Swapping side chains on a small helical binder for an AraC family regulator

The surface at stake here is a compact patch on a bacterial protein. One side is a target helix running through T44, S45, L47, A48 and Q49, which leads into a loop at L50 and P51. The other is a strand with A74, I75 and G77, flanked by loops holding R72, P73, P78 and R79. Much of the patch is greasy or small, but two arginines, R72 and R79, put positive charge at its edges, and stretches of exposed backbone offer hydrogen bonds.

The target is an AraC family transcriptional regulator from Cupriavidus, and the chain used may be just one domain of it. Proteins of this family typically bind DNA to control genes. The binder is a minibinder, 94 residues long and mostly helical. Every structure and every outcome below was computed, not measured in a lab.

Target sequence: MVQFAVDAISLESDPIGGHAESLRLPCAAVCVTGGVLLVNGLHTSLLAQLPWPPDYLSFEAGGERHRFPVARPAITGPRAVRFPIL

Starting binder: NELIKEIIELSNKFLQAESISEKEAEKAFKAIKKLVKKAEKASEEARKLAAAVVAHYYRLLKKSGKSKKTIKELKNFVKKRRGLKKEVEDEILN

Predicted starting complex, target first:
């Protein structure tokens, strides 16, 4: 289990038709555990802006960019979302 | 609390679904209308979560190829709800 303090995550869609989308969502933390990303402090009003389906989740922590292929998220609380890692 | 939980559960159903049948869409729309009305009277957090449910439902309807009539009915419902307008309008009404 690794926890990162972050300012935001980025959700990226990699559509075949060249309409790639990237959406930056402010949050507080990302926890990498058990093949999932647990994102905390994500303001729930931003759920309407989530690209569907996202292909990747990335963030910067410790001066380093982390990028994970992800499956469809599940909302686990008003400020919490989990993304399965593929 | 019960309302927030119900809204989250419905949002997750739409997030996980690959498609939705016409019968399921009609049932879901009825549920969404009830939740939105309850959320408007409950809290700002509930209103925002209800707006997210509507947006996820709209994307599922489009992905499932549902008729323009079904989508138009949703858009009309959203237009009547002042609390939903801002957060959903750019996604649905454009």
């Amino acid at each position: 289990m690794v926890q990162f303090a972050v300012d935001a995550i980025s959700l990226e869609s990699d559509p075949i038709g060249g309409h790639a989308e990237s959406l930056r969502l402010p949050c507080a933390a990302v926890c990498v555990t058990g093949g999932v990303l647990l994102v905390n402090g994500l303001h729930t009003s931003l759920l309407a802006q989530l690209p569907w389906p996202p292909d990747y989740l990335s963030f910067e922590a410790g001066g380093e960019r982390h990028r994970f292929p992800v499956a469809r998220p599940a909302i686990t609380g008003p400020r919490a979302v989990r993304f399965p890692i593929l | 609390n019960e309302l927030i939980k119900e809204i989250i559960e419905l949002s997750n159903k739409f997030l996980q679904a690959e498609s939705i049948s016409e019968k399921e869409a009609e049932k879901a729309f009825k549920a969404i209308k009830k939740l939105v009305k309850k959320a408007e009277k409950a809290s700002e957090e509930a209103r925002k979560l209800a707006a997210a449910v509507v947006a996820h439902y709209y994307r599922l309807l489009k992905k499932s190829g549902k008729s323009k009539k079904t989508i138009k009915e949703l858009k009309n419902f959203v237009k009547k709800r002042r609390g939903l307008k801002k957060e959903v309008e750019d996604e649905i009404l454009n």

The starting binder has no clearly predicted placement on the target, so it is the current lead without a trustworthy set of contacts. Each mutant below is compared with the lead of its moment.

The first mutant carries E87→L, in the binder's helix 5. Binding was evaluated computationally for this swap, which neither helped nor hurt predicted binding. It trades a negative charge for a greasy side chain, but neither version is placed clearly enough to show what residue 87 does, so the contacts cannot explain the result. The lead stays as it was.

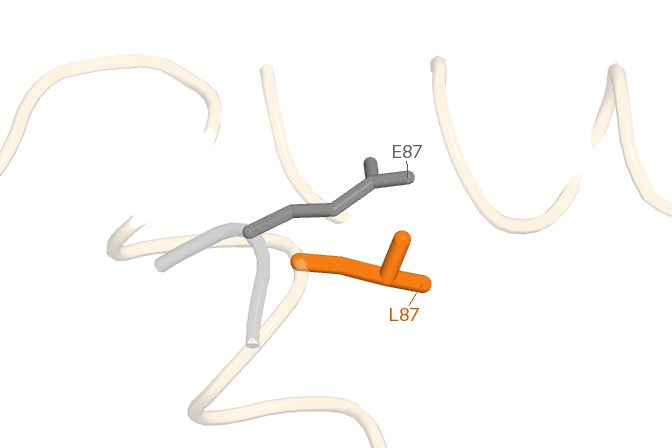
Close-up of E87→L, with the old side chain in gray, the new one in orange and the target in blue; no target residue is close enough to be drawn. In every panel, a dashed line is a polar contact in that particular model; the discussion ignores those that don't recur across predictions.

Next is E89→P, in a loop near the end of the binder. Predicted affinity for the target: greatly improved. A clear placement now appears, with P89 lightly touching the target's A48 and Q49. That contact is too slight to account for such a large gain by itself. Proline stiffens a backbone and the swap removes a charge, and either may contribute. E89→P is carried forward, and the mutant becomes the current lead.

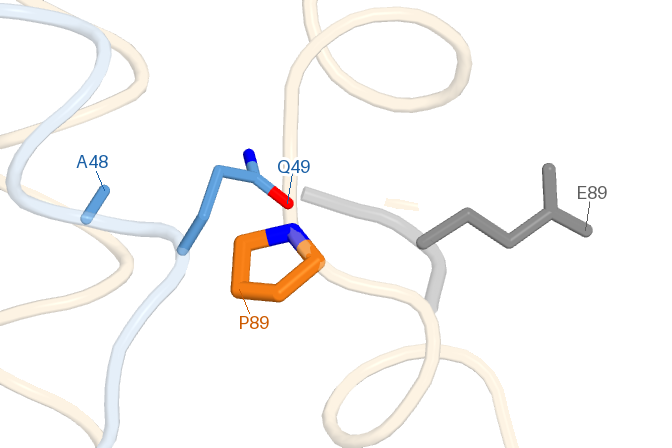
Close-up of E89→P beside the target's A48 and Q49.

E45→D shortens an acidic side chain in helix 3 by one carbon. Carrying it, the binder is predicted to bind far worse than the current lead. E45 rests against the target's P78 and forms a salt bridge with R79; D45 holds neither contact steadily. The charge is unchanged, so the likely problem is reach. The binder's I4 also loses P78 and its H56 loses L47, while P89 settles more firmly on A48 and Q49 without making up the difference. The lead keeps E45.

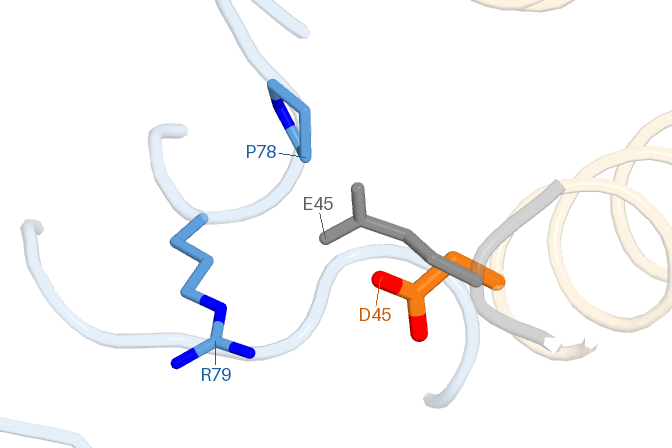
Close-up of E45→D near the target's P78 and R79.

The next mutant combines L15→A in helix 1, A17→Y in the loop after it, and K48→N in helix 3. The binder with L15→A/A17→Y/K48→N should bind the target far less avidly than the current lead, by prediction. L15 packs against the target's W52 and I75, whereas the smaller A15 reaches only A74. Y17 keeps the backbone hydrogen bond to R72 that A17 makes, and N48 gains contact with T44. Elsewhere, Q16 loses its hydrogen bonds to R72 and P73, and E45 loses its salt bridge. Less greasy surface at position 15 may be part of the cost, but the three swaps cannot be separated. None is kept.

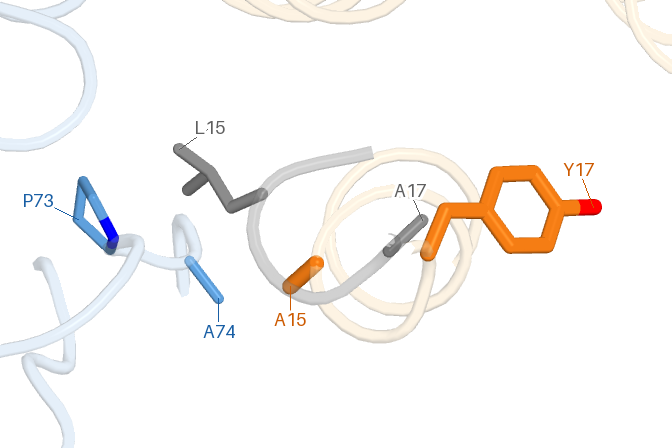
Close-up of L15→A and A17→Y near the target's P73 and A74.

Now three swaps at once: E45→V and R59→L in helix 3, and P89→Y in the loop. If E45→V/R59→L/P89→Y were made, predicted binding would probably be severely compromised. In the lead, E45 pairs with the target's R79, the side chain of R59 hydrogen-bonds to the backbone of A48 and L50, and P89 lies against A48 and Q49. The mutant has no clear placement. Valine and leucine cannot replace the polar contacts, a plausible reason for the loss, though the trio hides each swap's share. The lead is unchanged.

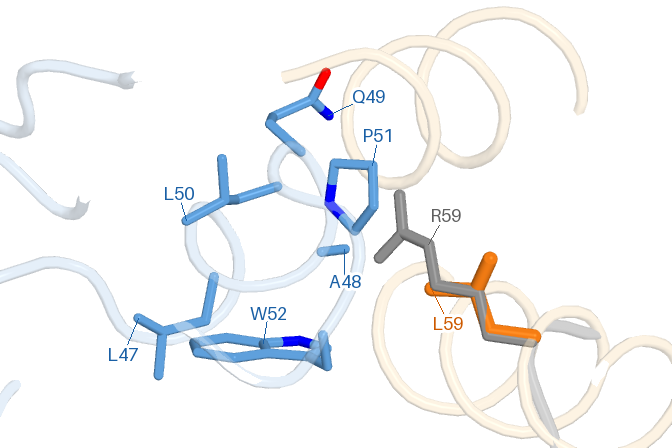
Close-up of R59→L, with the target's L47, A48, Q49, L50, P51 and W52 drawn.

Helix 3 changes at three places in the next mutant: K48→Q, A52→D and A55→F. Binding was evaluated computationally for K48→Q/A52→D/A55→F, which badly hurt predicted binding. K48 only grazes the target's S45, but A52 packs on S45 and A55 on A48, small residues meeting small residues. The mutant has no clear placement. A charge at 52 and a bulky ring at 55 may both be hard to fit there, but the swaps were not tested apart. All three are dropped.

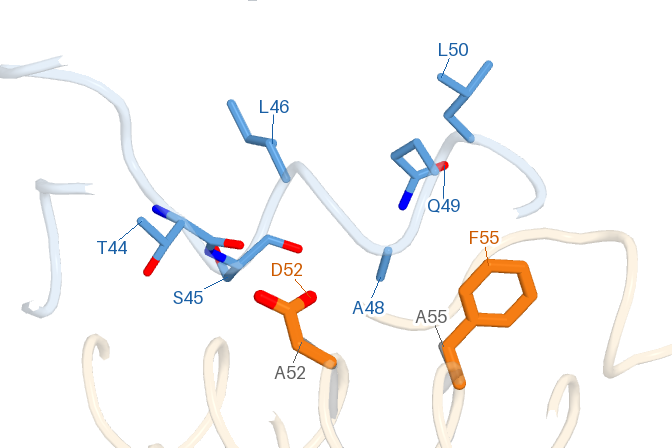
Close-up of A52→D and A55→F, with the target's T44, S45, L46, A48, Q49 and L50 drawn.

R59→N now stands alone, shortening the helix 3 side chain and removing its charge. Predicted affinity for the target: much worse. R59 hydrogen-bonds to the backbone of the target's A48 and L50, while N59 just brushes A48. Asparagine is still polar, so length is the likelier shortfall. L15 gains a backbone hydrogen bond to R72 as Q16 loses its own, and the E45 salt bridge to R79 disappears. The lead keeps R59.

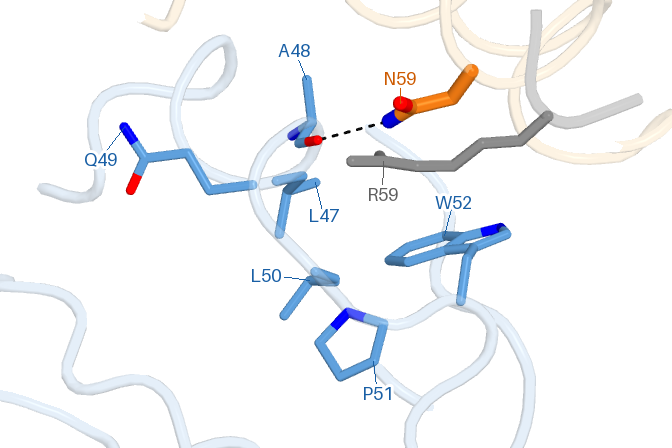
Close-up of R59→N, with the target's L47, A48, Q49, L50, P51 and W52 drawn.

The next mutant joins E18→R, in the loop after helix 1, to K48→R and L49→F in helix 3. Carrying E18→R/K48→R/L49→F, the binder is predicted to bind worse than the current lead. E18 forms a salt bridge with the target's R72, and R18 has no steady contact. R48 sits near R79, another positive charge. F49 still packs on P78 but trades S45 for I75 and G77. The charge changes look unfavorable beside two target arginines, although the individual effects stay mixed together. None is carried forward.

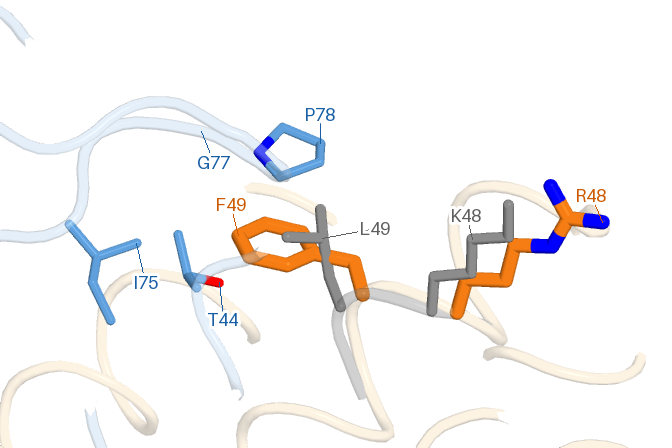
Close-up of K48→R and L49→F, with the target's T44, I75, G77 and P78 drawn.

E91→S removes a charge from the loop near the binder's end. The binder with this swap should bind the target about as avidly as the current lead, by prediction. Neither E91 nor S91 keeps steady contact with the target, which fits the flat result. Some contacts shift elsewhere: K48 packs on T44 and S45, while I4 loses P78 and E45 loses its salt bridge. Why those losses cost nothing here is unclear. The lead remains as it was.

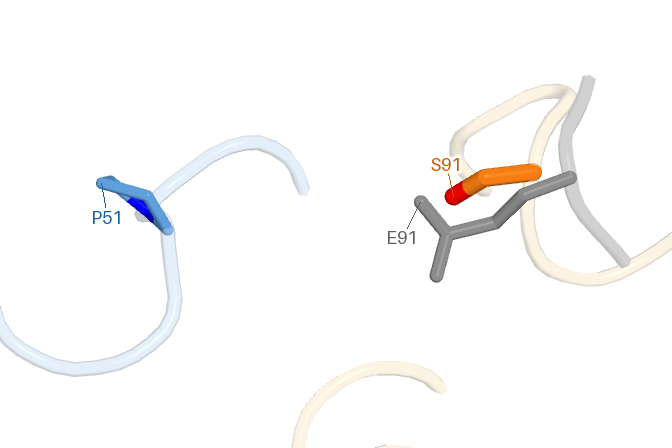
Close-up of E91→S, with the target's P51 drawn.

H56→L, in helix 3, swaps a polar ring for a greasy chain. If H56→L were made, predicted binding would probably be compromised. H56 packs on the target's L47, A48 and W52; L56 keeps the first two but loses W52, perhaps because it lacks a flat ring. I4 also comes off P78, and I8 off I75 and G77, while L15 picks up L47 and P73. The lead keeps H56.

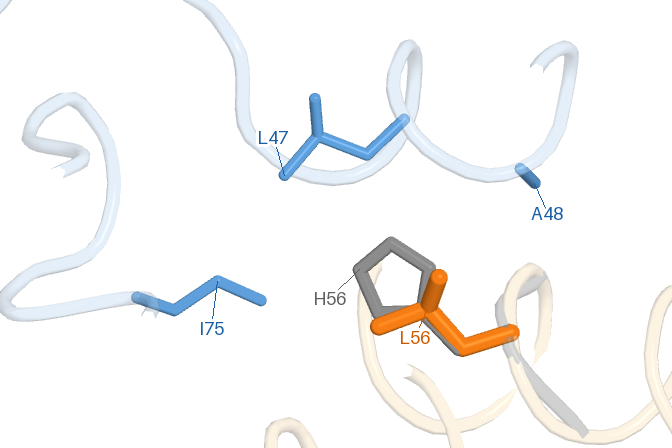
Close-up of H56→L, with the target's L47, A48 and I75 drawn.

I4→E puts a negative charge in place of a greasy side chain in helix 1. Binding was evaluated computationally for this swap, which badly hurt predicted binding. I4 packs on the target's P78, and E4 only skims it. A charged group is a poor match for a greasy proline, which probably explains part of the drop. A17 also loses its backbone hydrogen bond to R72, and L49 its packing on S45. The lead keeps I4.

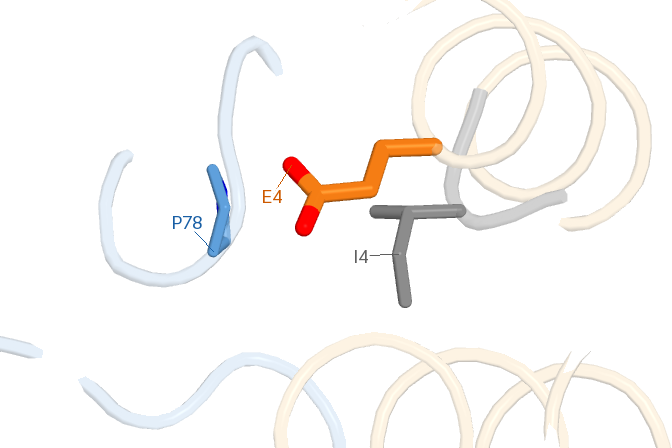
Close-up of I4→E at the target's P78.

Three swaps follow together: S11→A in helix 1, with E45→D and R59→N in helix 3. Predicted affinity for the target: worse. S11 and A11 both touch I75 lightly. D45 keeps its packing on P78 but not the salt bridge with R79, and N59 packs on A48 without the hydrogen bonds R59 makes. Losing those polar contacts is a likely cause. Still, E45→D and R59→N each had a larger predicted penalty alone, and the contacts do not settle why the trio fares less badly. The lead stands.

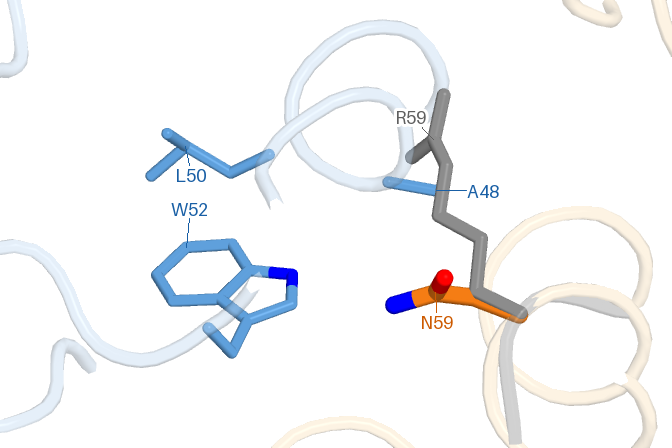
Close-up of R59→N in the three-swap mutant, with the target's A48, L50 and W52 drawn.

The next mutant combines E18→D in the loop after helix 1, E87→L in helix 5 and E91→S in the loop near the end. Carrying E18→D/E87→L/E91→S, the binder is predicted to bind better than the current lead. D18 keeps the salt bridge with the target's R72. L87 gives up a faint touch on Q49, and S91 makes no steady contact, just like E91. P89 now packs on A48, while L49 loses P78 and H56 loses A48. E87→L and E91→S each looked neutral alone, the former in the starting binder, but E18→D was never isolated, so the gain belongs to the set. All three swaps join E89→P in the new lead.

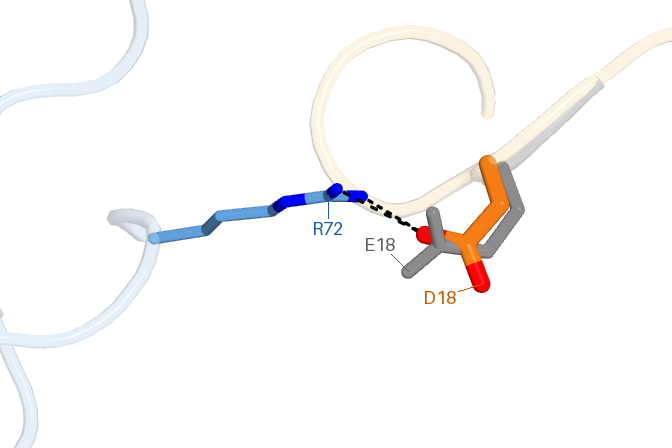
Close-up of E18→D facing the target's R72.

On this new lead come I4→M in helix 1, E45→N in helix 3 and P89→Y in the loop. The binder with I4→M/E45→N/P89→Y should bind the target far less avidly than the current lead, by prediction. I4 and E45 both pack on P78, E45 also pairs with R79, and P89 packs on A48. The mutant has no clear placement. Asparagine has no charge to offer R79, a probable weakness, but the swaps cannot be ranked against one another. None is kept.

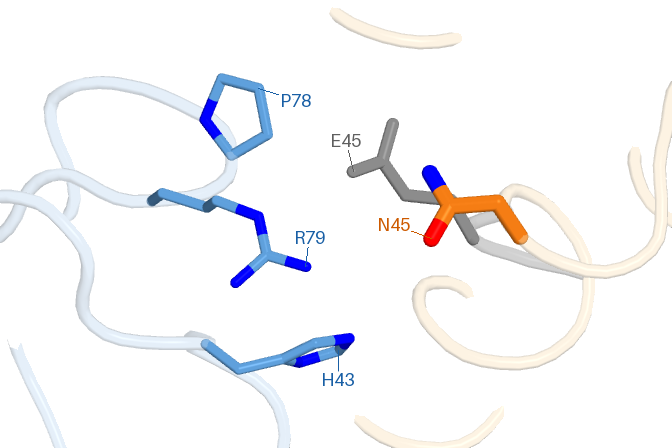
Close-up of E45→N, with the target's H43, P78 and R79 drawn.

K63→R exchanges one positive side chain for another in helix 3. If K63→R were made, predicted binding would probably be untouched. Both K63 and R63 sit near the target's R72, like charge by like charge. Since the swap preserves that mild mismatch, a flat result makes sense. The lead keeps K63.

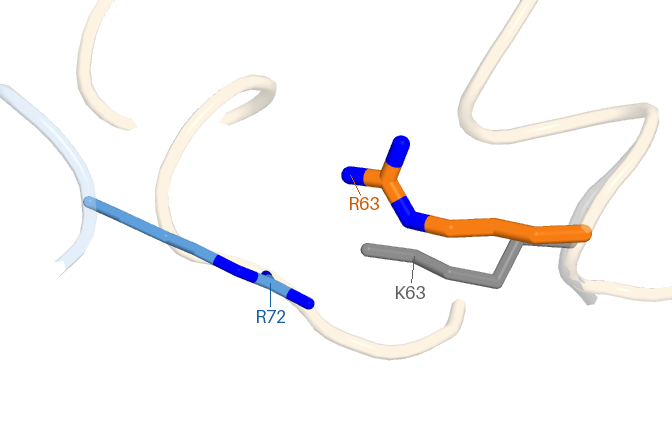
Close-up of K63→R near the target's R72.

K48→L, in helix 3, replaces a charged side chain with a greasy one. Binding was evaluated computationally for this swap, which badly hurt predicted binding. K48 only grazes the target's S45, and L48 does little more with H43 and R79. Larger changes lie elsewhere: E45 loses its salt bridge to R79, A17 its backbone hydrogen bond to R72, and I8 its packing on P78. A greasy side chain may suit this polar edge poorly, but the direct contacts alone do not explain so large a drop. The lead keeps K48.

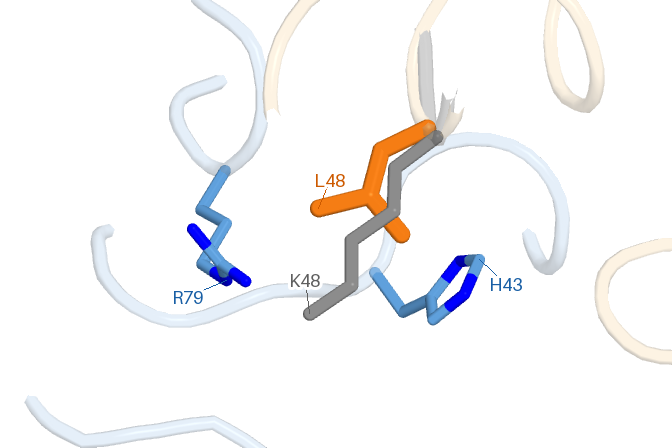
Close-up of K48→L, with the target's H43 and R79 drawn.

The last mutant carries N12→V, in helix 1. Predicted affinity for the target: much worse. N12 packs on the target's A74 and I75, and its side chain hydrogen-bonds to the backbone of I75. With V12 there is no clear placement. Valine's side chain cannot form that hydrogen bond, which probably matters here. The lead keeps N12.

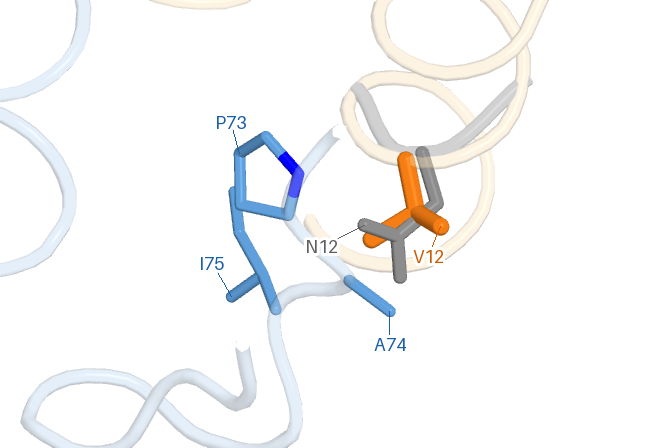
Close-up of N12→V, with the target's P73, A74 and I75 drawn.

The overall best is therefore the lead carrying E89→P, E18→D, E87→L and E91→S, predicted to bind far better than the starting binder.

Final binder: NELIKEIIELSNKFLQADSISEKEAEKAFKAIKKLVKKAEKASEEARKLAAAVVAHYYRLLKKSGKSKKTIKELKNFVKKRRGLKKLVPDSILN

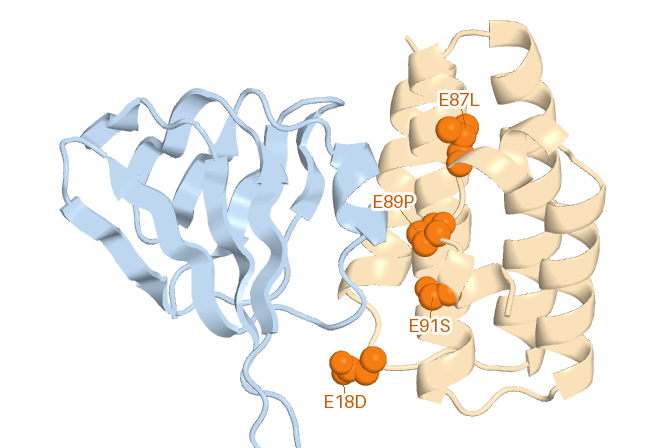
The whole final complex, with the target in pale blue, the binder in pale orange and the side chains that differ from the start as orange spheres.

What does this target want from a binder? The predictions favor a greasy side chain at position 4 against P78, with I8 and L15 adding packing around I75. They favor side chains that hydrogen-bond to exposed target backbone: asparagine at 12, for I75, and a long arginine at 59, for A48 and L50. Glutamate at 45 suits R79 and P78, and even aspartate is predicted to do worse there. At 18, an acid can pair with R72; arginine appeared only in a losing combination, and aspartate only in a winning one.

Along helix 3, the small alanines at 52 and 55 fit closely against S45 and A48, though larger or charged replacements were tried only together. Histidine at 56 is favored over leucine. Lysine is the safest choice at 48, for reasons the contacts leave partly open. Proline at 89 brought the largest predicted gain, while tyrosine there appeared only in losing groups. Positions 87, 91 and 63 tolerated the single swaps tried. What the predictions advise against is a charge facing P78, a shortened side chain at 45 or 59, and a greasy one at 12 or 48.